Mutating an antibody Fv against a bacterial F420-dependent oxidoreductase

The target is a bacterial TIGR03668 family PPOX class F420-dependent oxidoreductase: MEISAAVQHFIHSHVVARLATAGDDRQPHVIPFCYAFDGMSFYFVVDEKPKRQTGKPLKRIRNMLENPQVALVIDDYADDWSQLAYVMVRGEAAVVEDEEEYQRALGLLRDRYQQYHSMTLTFPHNAMIRITPRKVNAWGKIGESAGE

The starting Fv, with heavy chain (HC) and light chain (LC) each numbered sequentially: VH: EVQLQESGPSLVKPSQTLSLTCSVTGDSLRADDLSWIRKFPGNKLEYMGYILSSGSTYYHPSLKSRISITRDTSKNQHYLQLSSVTTEDTATYYCANLNLRYWGEGTLVTVSA VL: DIVLTQSPATLSVTPGDSVSLSCRASQSVDYRLHWYQQKSHESPRLLIKYVAFRESGIPSRFSGSGSGTDFTLSINSVETEDFGMYFCQQSFDKNRTFGGGTKLEIK

Computed backbone of the complex, before any changes:
Amino acid sequence: MEISAAVQHFIHSHVVARLATAGDDRQPHVIPFCYAFDGMSFYFVVDEKPKRQTGKPLKRIRNMLENPQVALVIDDYADDWSQLAYVMVRGEAAVVEDEEEYQRALGLLRDRYQQYHSMTLTFPHNAMIRITPRKVNAWGKIGESAGE
Amino acid sequence: EVQLQESGPSLVKPSQTLSLTCSVTGDSLRADDLSWIRKFPGNKLEYMGYILSSGSTYYHPSLKSRISITRDTSKNQHYLQLSSVTTEDTATYYCANLNLRYWGEGTLVTVSA
Amino acid sequence: DIVLTQSPATLSVTPGDSVSLSCRASQSVDYRLHWYQQKSHESPRLLIKYVAFRESGIPSRFSGSGSGTDFTLSINSVETEDFGMYFCQQSFDKNRTFGGGTKLEIK
Repeated sequence: MEISAAVQHFIHSHVVARLATAGDDRQPHVIPFCYAFDGMSFYFVVDEKPKRQTGKPLKRIRNMLENPQVALVIDDYADDWSQLAYVMVRGEAAVVEDEEEYQRALGLLRDRYQQYHSMTLTFPHNAMIRITPRKVNAWGKIGESAGE
Repeated sequence: EVQLQESGPSLVKPSQTLSLTCSVTGDSLRADDLSWIRKFPGNKLEYMGYILSSGSTYYHPSLKSRISITRDTSKNQHYLQLSSVTTEDTATYYCANLNLRYWGEGTLVTVSA
Repeated sequence: DIVLTQSPATLSVTPGDSVSLSCRASQSVDYRLHWYQQKSHESPRLLIKYVAFRESGIPSRFSGSGSGTDFTLSINSVETEDFGMYFCQQSFDKNRTFGGGTKLEIK
């Protein structure tokens, strides 16, 4: 899949997206999340480790393991509606199983969010999730945010 | 849907190099990261190693001096080479994607004088 | 290497019986434990991923449970098509390993 330079810039210039998941119960679950995008895949890390000792992953992780089809949206809102824009991505989620990919993705996340530098995030205890885009929809003022 | 198919010789002499090809057809992105697994006589499975879409590889420590996993992305093919084989390397060889959801049919390789 | 010990080595059952297969790890593998079925002359098939999550197309009579070092694959009301080998596999360590297998056979 080829993603235009304008869309890639929009993705990189934003700091929070909304992730939609649904598992076997078909109940939508939507949360804000911090992400990195390497031009091919989105990554996020689950930074809550101790609760895995109870044997149950977080709802968003359980949903993705039951159903890998996910969606995310990144958007701009302004009262001047001529400035509205969004990028919506539908893709497939997977747990990162390779430590080298994990460390690279973590590096990308730490480059974008200084808060992750102070957190102990280790393979394989803190899950890293890869979202592979399958369909990208863009709307509105995508290419104008840079210096305009 | 992705399909994986192993190919190569069924008989290899001791001390030679075993060379196998994994051909990927269909949705090749589902097998961009590819693993090799072998099943010995007696139903014992061994995870041999993998190659990532980046080209980075991991090899089982017991094989590290003898194994090479490579790919040709233009052909959607991955390759296993195992040098200096002995009769202990007789096994059915499989390719599979990294998370072992998609498997090839397997190919029996016998190492015999 | 993380050693996965499967027991029993062989289970002899009549169709309709319910069974449990054990997999024990030499150290914690967290939730990164998976189950595969291999029938005669076939490739392995992923049944259960991440301890408890059935792969698409796997019948609901298969279920998984456990955590850490102790894991169980359960088959509720075994069918004739279920006979074969069952393997656990861990992806916690990049040196991935399989268990020795449990053979499920007709009594």

All structures and mutation effects here were computed by a prediction model, not measured.

1. LC D30H with LC Y50F was computed to be unfavorable. LC Y50 had rested against target L65, V95 and E97 and hydrogen-bonded to E97, while LC D30 only grazed target P124 and H125. Phenylalanine cannot make that bond, but the mutant could not be placed reliably, so the cause is uncertain.

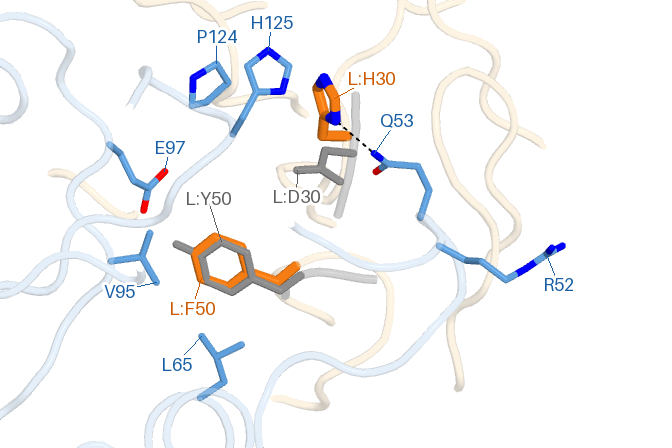
LC Y50F and D30H near target L65, V95, E97, P124 and H125, with old side chains gray, new ones orange and target residues blue. Here and below, any dashes link polar atoms that lie close in one sampled model; a bond that most other predictions lack is treated as absent in the text.

2. With HC L52W, HC L98Y and LC R96H, predicted binding was reduced, and no dependable pose emerged. Both leucines had sat by target D98, and LC R96 had hydrogen-bonded to the backbone of target E97. Larger rings may have crowded this acidic loop, and histidine lacks arginine's reach and steady charge.

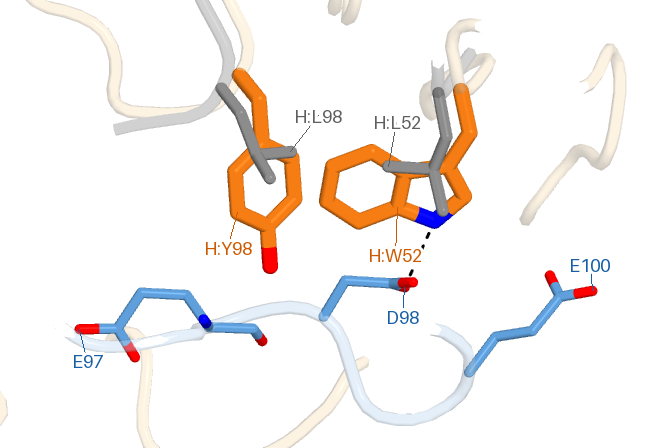
HC L52W and L98Y beside target E97, D98 and E100.

3. Computed binding went down for HC R30S plus LC D30E. Serine could not keep HC R30's salt bridge to target E92, though it also removed a positive charge near target R134. Without a trustworthy pose, neither mutation could be singled out.

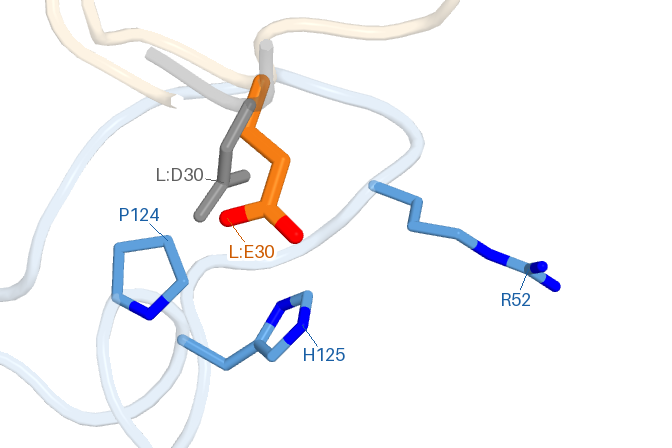
LC D30E near target R52, P124 and H125.

4. HC Y50A, L52I and L98A were predicted to weaken binding. HC Y50 had both hydrogen-bonded to target D98 and lain against it, with the leucines nearby. The alanines probably left this loop poorly supported, although the model settled on no clear arrangement.

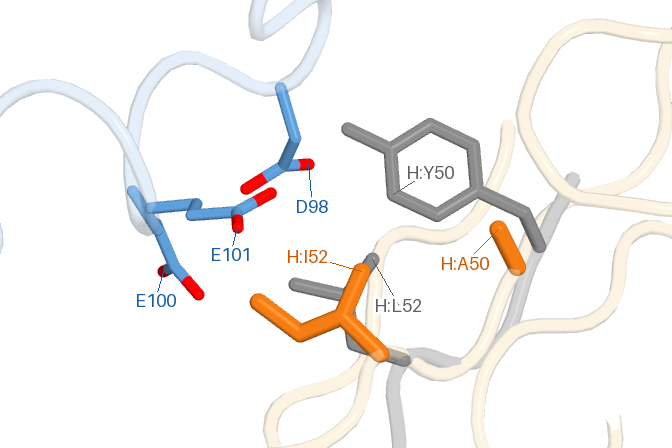
HC L52I and Y50A by target D98, E100 and E101.

5. Combining HC L52H, LC Y50R and LC F92W reduced predicted binding and left the pose uncertain. All altered packing residues: HC L52 at target D98, LC Y50 at target L65 and V95, and LC F92 at target P124 and H125. Arginine may be a poor substitute for a ring on that nonpolar patch, despite target E97 nearby.

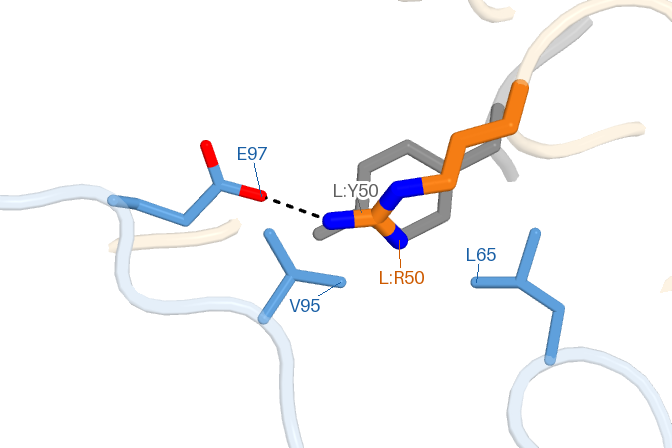
LC Y50R next to target L65, V95 and E97.

6. HC R30I, LC F92Y and LC R96S came out unfavorable in the calculation. Replacing the arginines removed the side chains that bonded to target E92 and the E97 backbone, plausibly a cost on an acidic surface. No reliable structure showed how the tyrosine fitted.

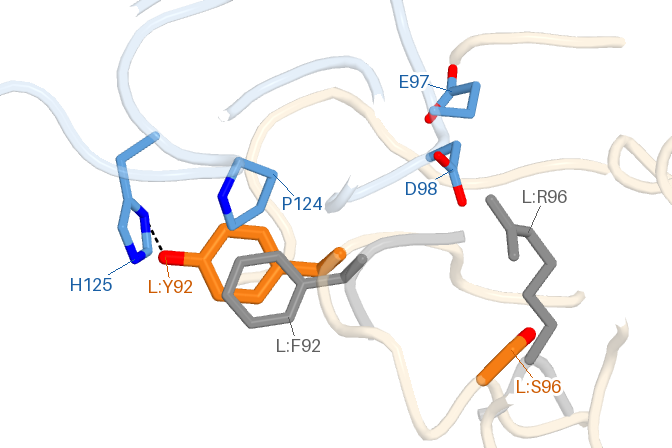
LC F92Y and R96S with target E97, D98, P124 and H125.

7. HC L52S with LC S91N improved predicted binding and replaced the starting design as the current lead. Serine only brushed target D98 and E100, where leucine had packed against D98, and asparagine gave up LC S91's hydrogen bond to target E97. HC Y50 and LC Y50 also lost some packing. These losses do not explain the gain, though HC D33 no longer sat close to target E101, perhaps easing repulsion.

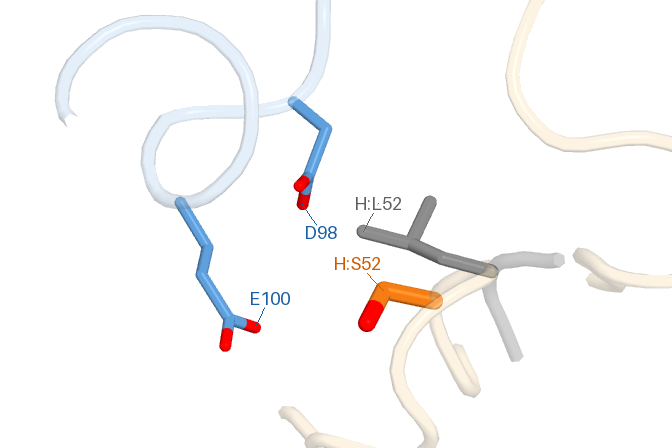
HC L52S beside target D98 and E100.

8. Computed binding fell with HC S56A and L98D. Alanine lost HC S56's hydrogen bond to target E100, and the aspartate, introduced near target E97 and D98, made no lasting contact, possibly through repulsion. The pose shifted: HC R30 paired with target E101, but HC D33 approached target D98 and LC F92 left target P124.

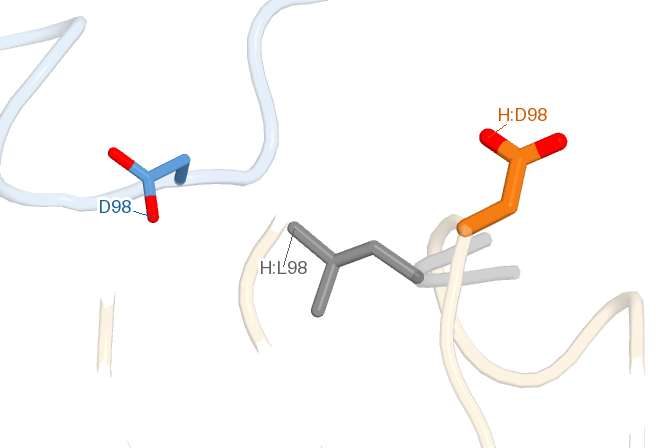
HC L98D near target D98.

9. HC Y50E, LC F92Y and LC R96K were predicted to weaken binding sharply. Glutamate put a negative charge where HC Y50 had skimmed target D98, and lysine may not reproduce LC R96's bond to the target E97 backbone. The pose was unresolved, leaving these explanations, and the tyrosine's role, open.

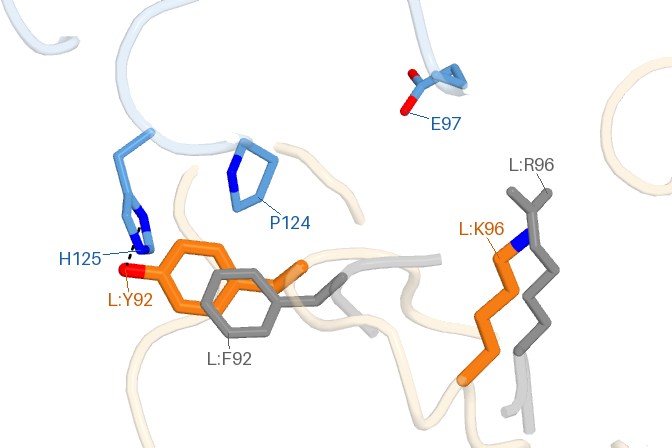
LC F92Y and R96K near target E97, P124 and H125.

10. Predicted binding was essentially unchanged by HC L29D, HC N99R and LC D30S, so they were not kept. HC N99 had hardly reached target E97; arginine formed a salt bridge with it, packed against target A94 and hydrogen-bonded to the target V95 backbone, but lay near positive target R130. Meanwhile HC L29's packing against target R134 and the current lead's hydrogen bond from LC D30 to target H125 were lost. Gains and losses may have cancelled.

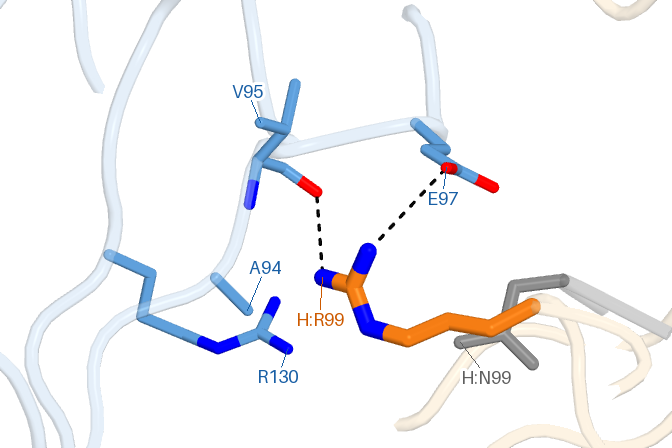
HC N99R among target A94, V95, E97 and R130.

11. HC S56G, LC D30N and LC Y50E brought a large drop in computed binding, with no credible pose. The original residues had hydrogen-bonded to target E100, H125 and E97, respectively. Glycine has no hydroxyl, and glutamate at LC 50 would trade a packing ring for a charge likely to repel target E97.

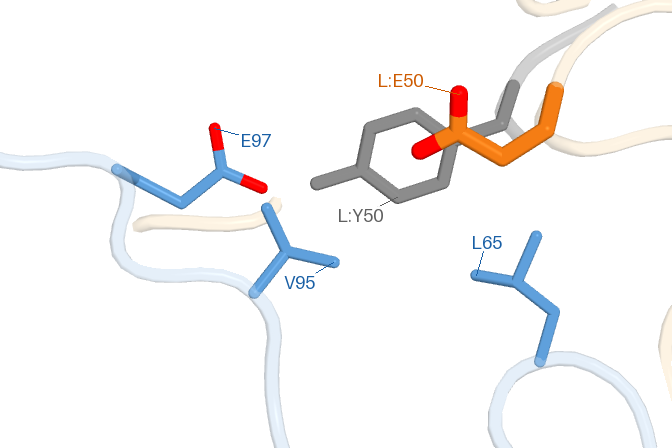
LC Y50E by target L65, V95 and E97.

12. HC N99P plus LC D30E was predicted to strengthen binding, giving the next current lead. Proline packed against target E97, which asparagine had scarcely touched, and may have stiffened CDR-H3. Glutamate kept the hydrogen bond to target H125. HC Y50 regained packing on target D98, although LC Y50 lost its bond to target E97 and HC D33 again neighbored target E101. LC D30E had also been in round 3, so its value cannot be read apart from its companions.

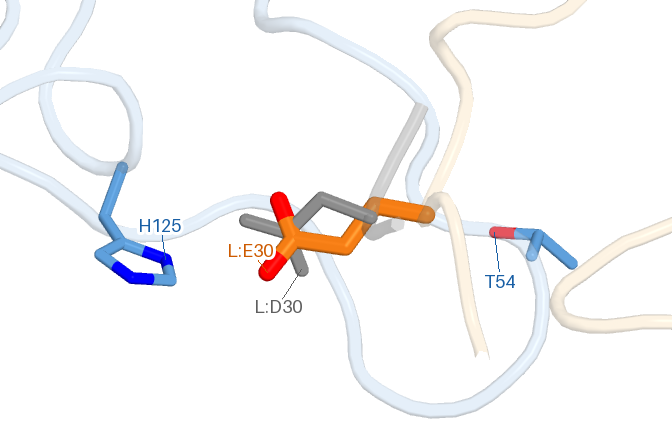
LC D30E near target T54 and H125.

13. HC A31R, L34W and S52A were computed to be favorable and were carried forward. Where HC A31 had made no stable contact, arginine formed a salt bridge with target E101 and packed against target R130 despite their like charges. HC W34 stayed off the target, and HC A52, like serine, just grazed target D98. HC L29 gained packing on target T132, while the salt bridges from HC D27 to target R134 and HC R30 to target E92 disappeared. The new arginine is a plausible contributor, but was not tested alone.

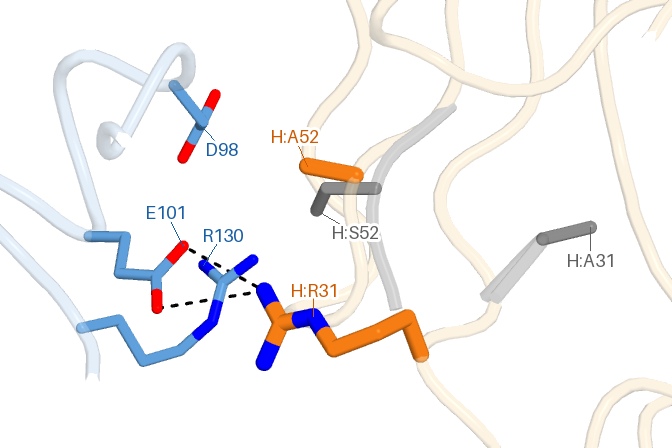
HC A31R and S52A with target D98, E101 and R130, the old binder laid onto the new pose.

14. For HC A52R, HC L98F and LC V51A, predicted binding was reduced. Arginine made a salt bridge to target D98 that alanine could not, phenylalanine packed against target E97 as leucine had, and LC 51 remained out of contact. LC Y31 and S67 gained contacts with target P57 and T54, while HC L29 lost target T132. The contacts offer no clear reason for the decline.

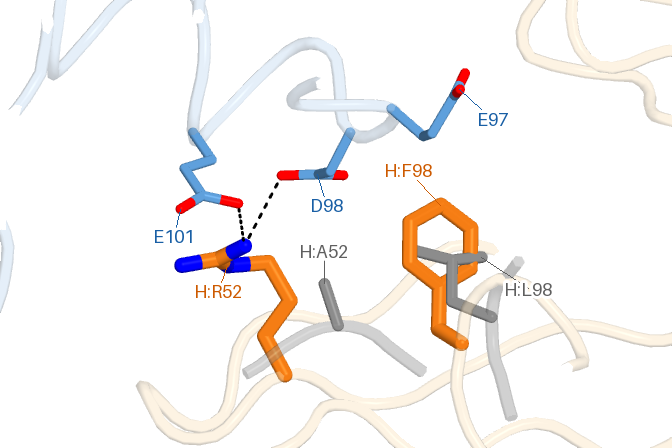
HC A52R and L98F beside target E97, D98 and E101.

15. HC A52R and L98F alone sent computed binding down steeply. Arginine now formed salt bridges with target D98 and E100, but HC P99's packing and LC R96's salt bridge at target E97 were lost, as was HC L29's contact with target T132. LC R32 and Y50 bonded to target E97 instead. The bulkier pair may have disturbed the fit; comparison with round 14 suggests LC V51A softened the cost indirectly.

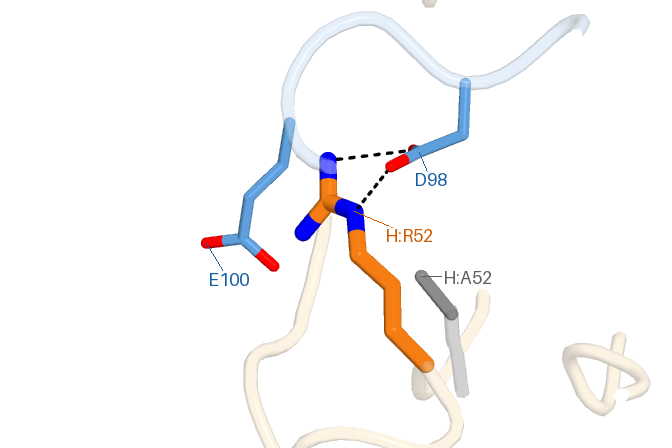
HC A52R with target D98 and E100.

The best design came from round 13, carrying HC A31R, L34W, L52A and N99P with LC D30E and S91N. Its predicted binding was much improved over the start, with moderate confidence in the interface: VH: EVQLQESGPSLVKPSQTLSLTCSVTGDSLRRDDWSWIRKFPGNKLEYMGYIASSGSTYYHPSLKSRISITRDTSKNQHYLQLSSVTTEDTATYYCANLPLRYWGEGTLVTVSA VL: DIVLTQSPATLSVTPGDSVSLSCRASQSVEYRLHWYQQKSHESPRLLIKYVAFRESGIPSRFSGSGSGTDFTLSINSVETEDFGMYFCQQNFDKNRTFGGGTKLEIK

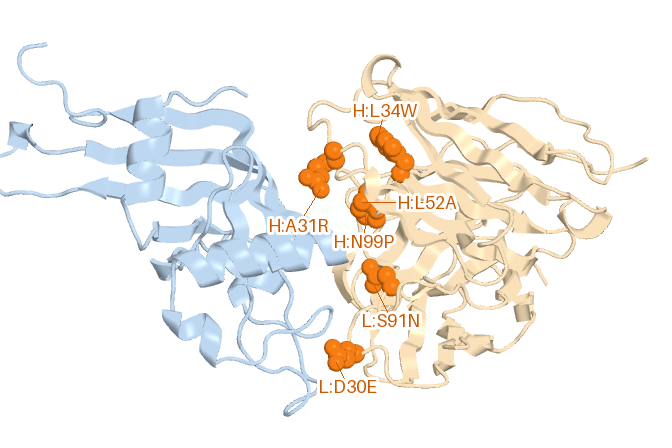
The final complex, target pale blue and binder pale orange, with mutated side chains as orange spheres.

The predictions favor a binder that surrounds the target's acidic stretch from E97 to E101. Positive side chains suit LC R96 at target E97, LC K94 at E99 and HC R31 at E101. Hydroxyls suit HC Y50 at target D98 and HC S56 at E100, while HC L98 and P99 supply compact packing against target E97.

Around that stretch, the predictions favor aromatic rings: LC Y50 on target L65 and V95, LC F53 on target R62, L65 and E66, and LC F92 on target P124 and H125. LC E30 adds a hydrogen bond to target H125, LC R32 and K49 bond to the target backbone at P124 and L65, and HC L29 covers target T132 and R134.

Since mutations came in groups, the cautions are inferences. The predictions favor keeping HC 52 small and avoiding acids at HC 50, HC 98 and LC 50, larger rings at HC 98, and replacements for LC R96. Extra salt bridges alone did not ensure better predicted binding.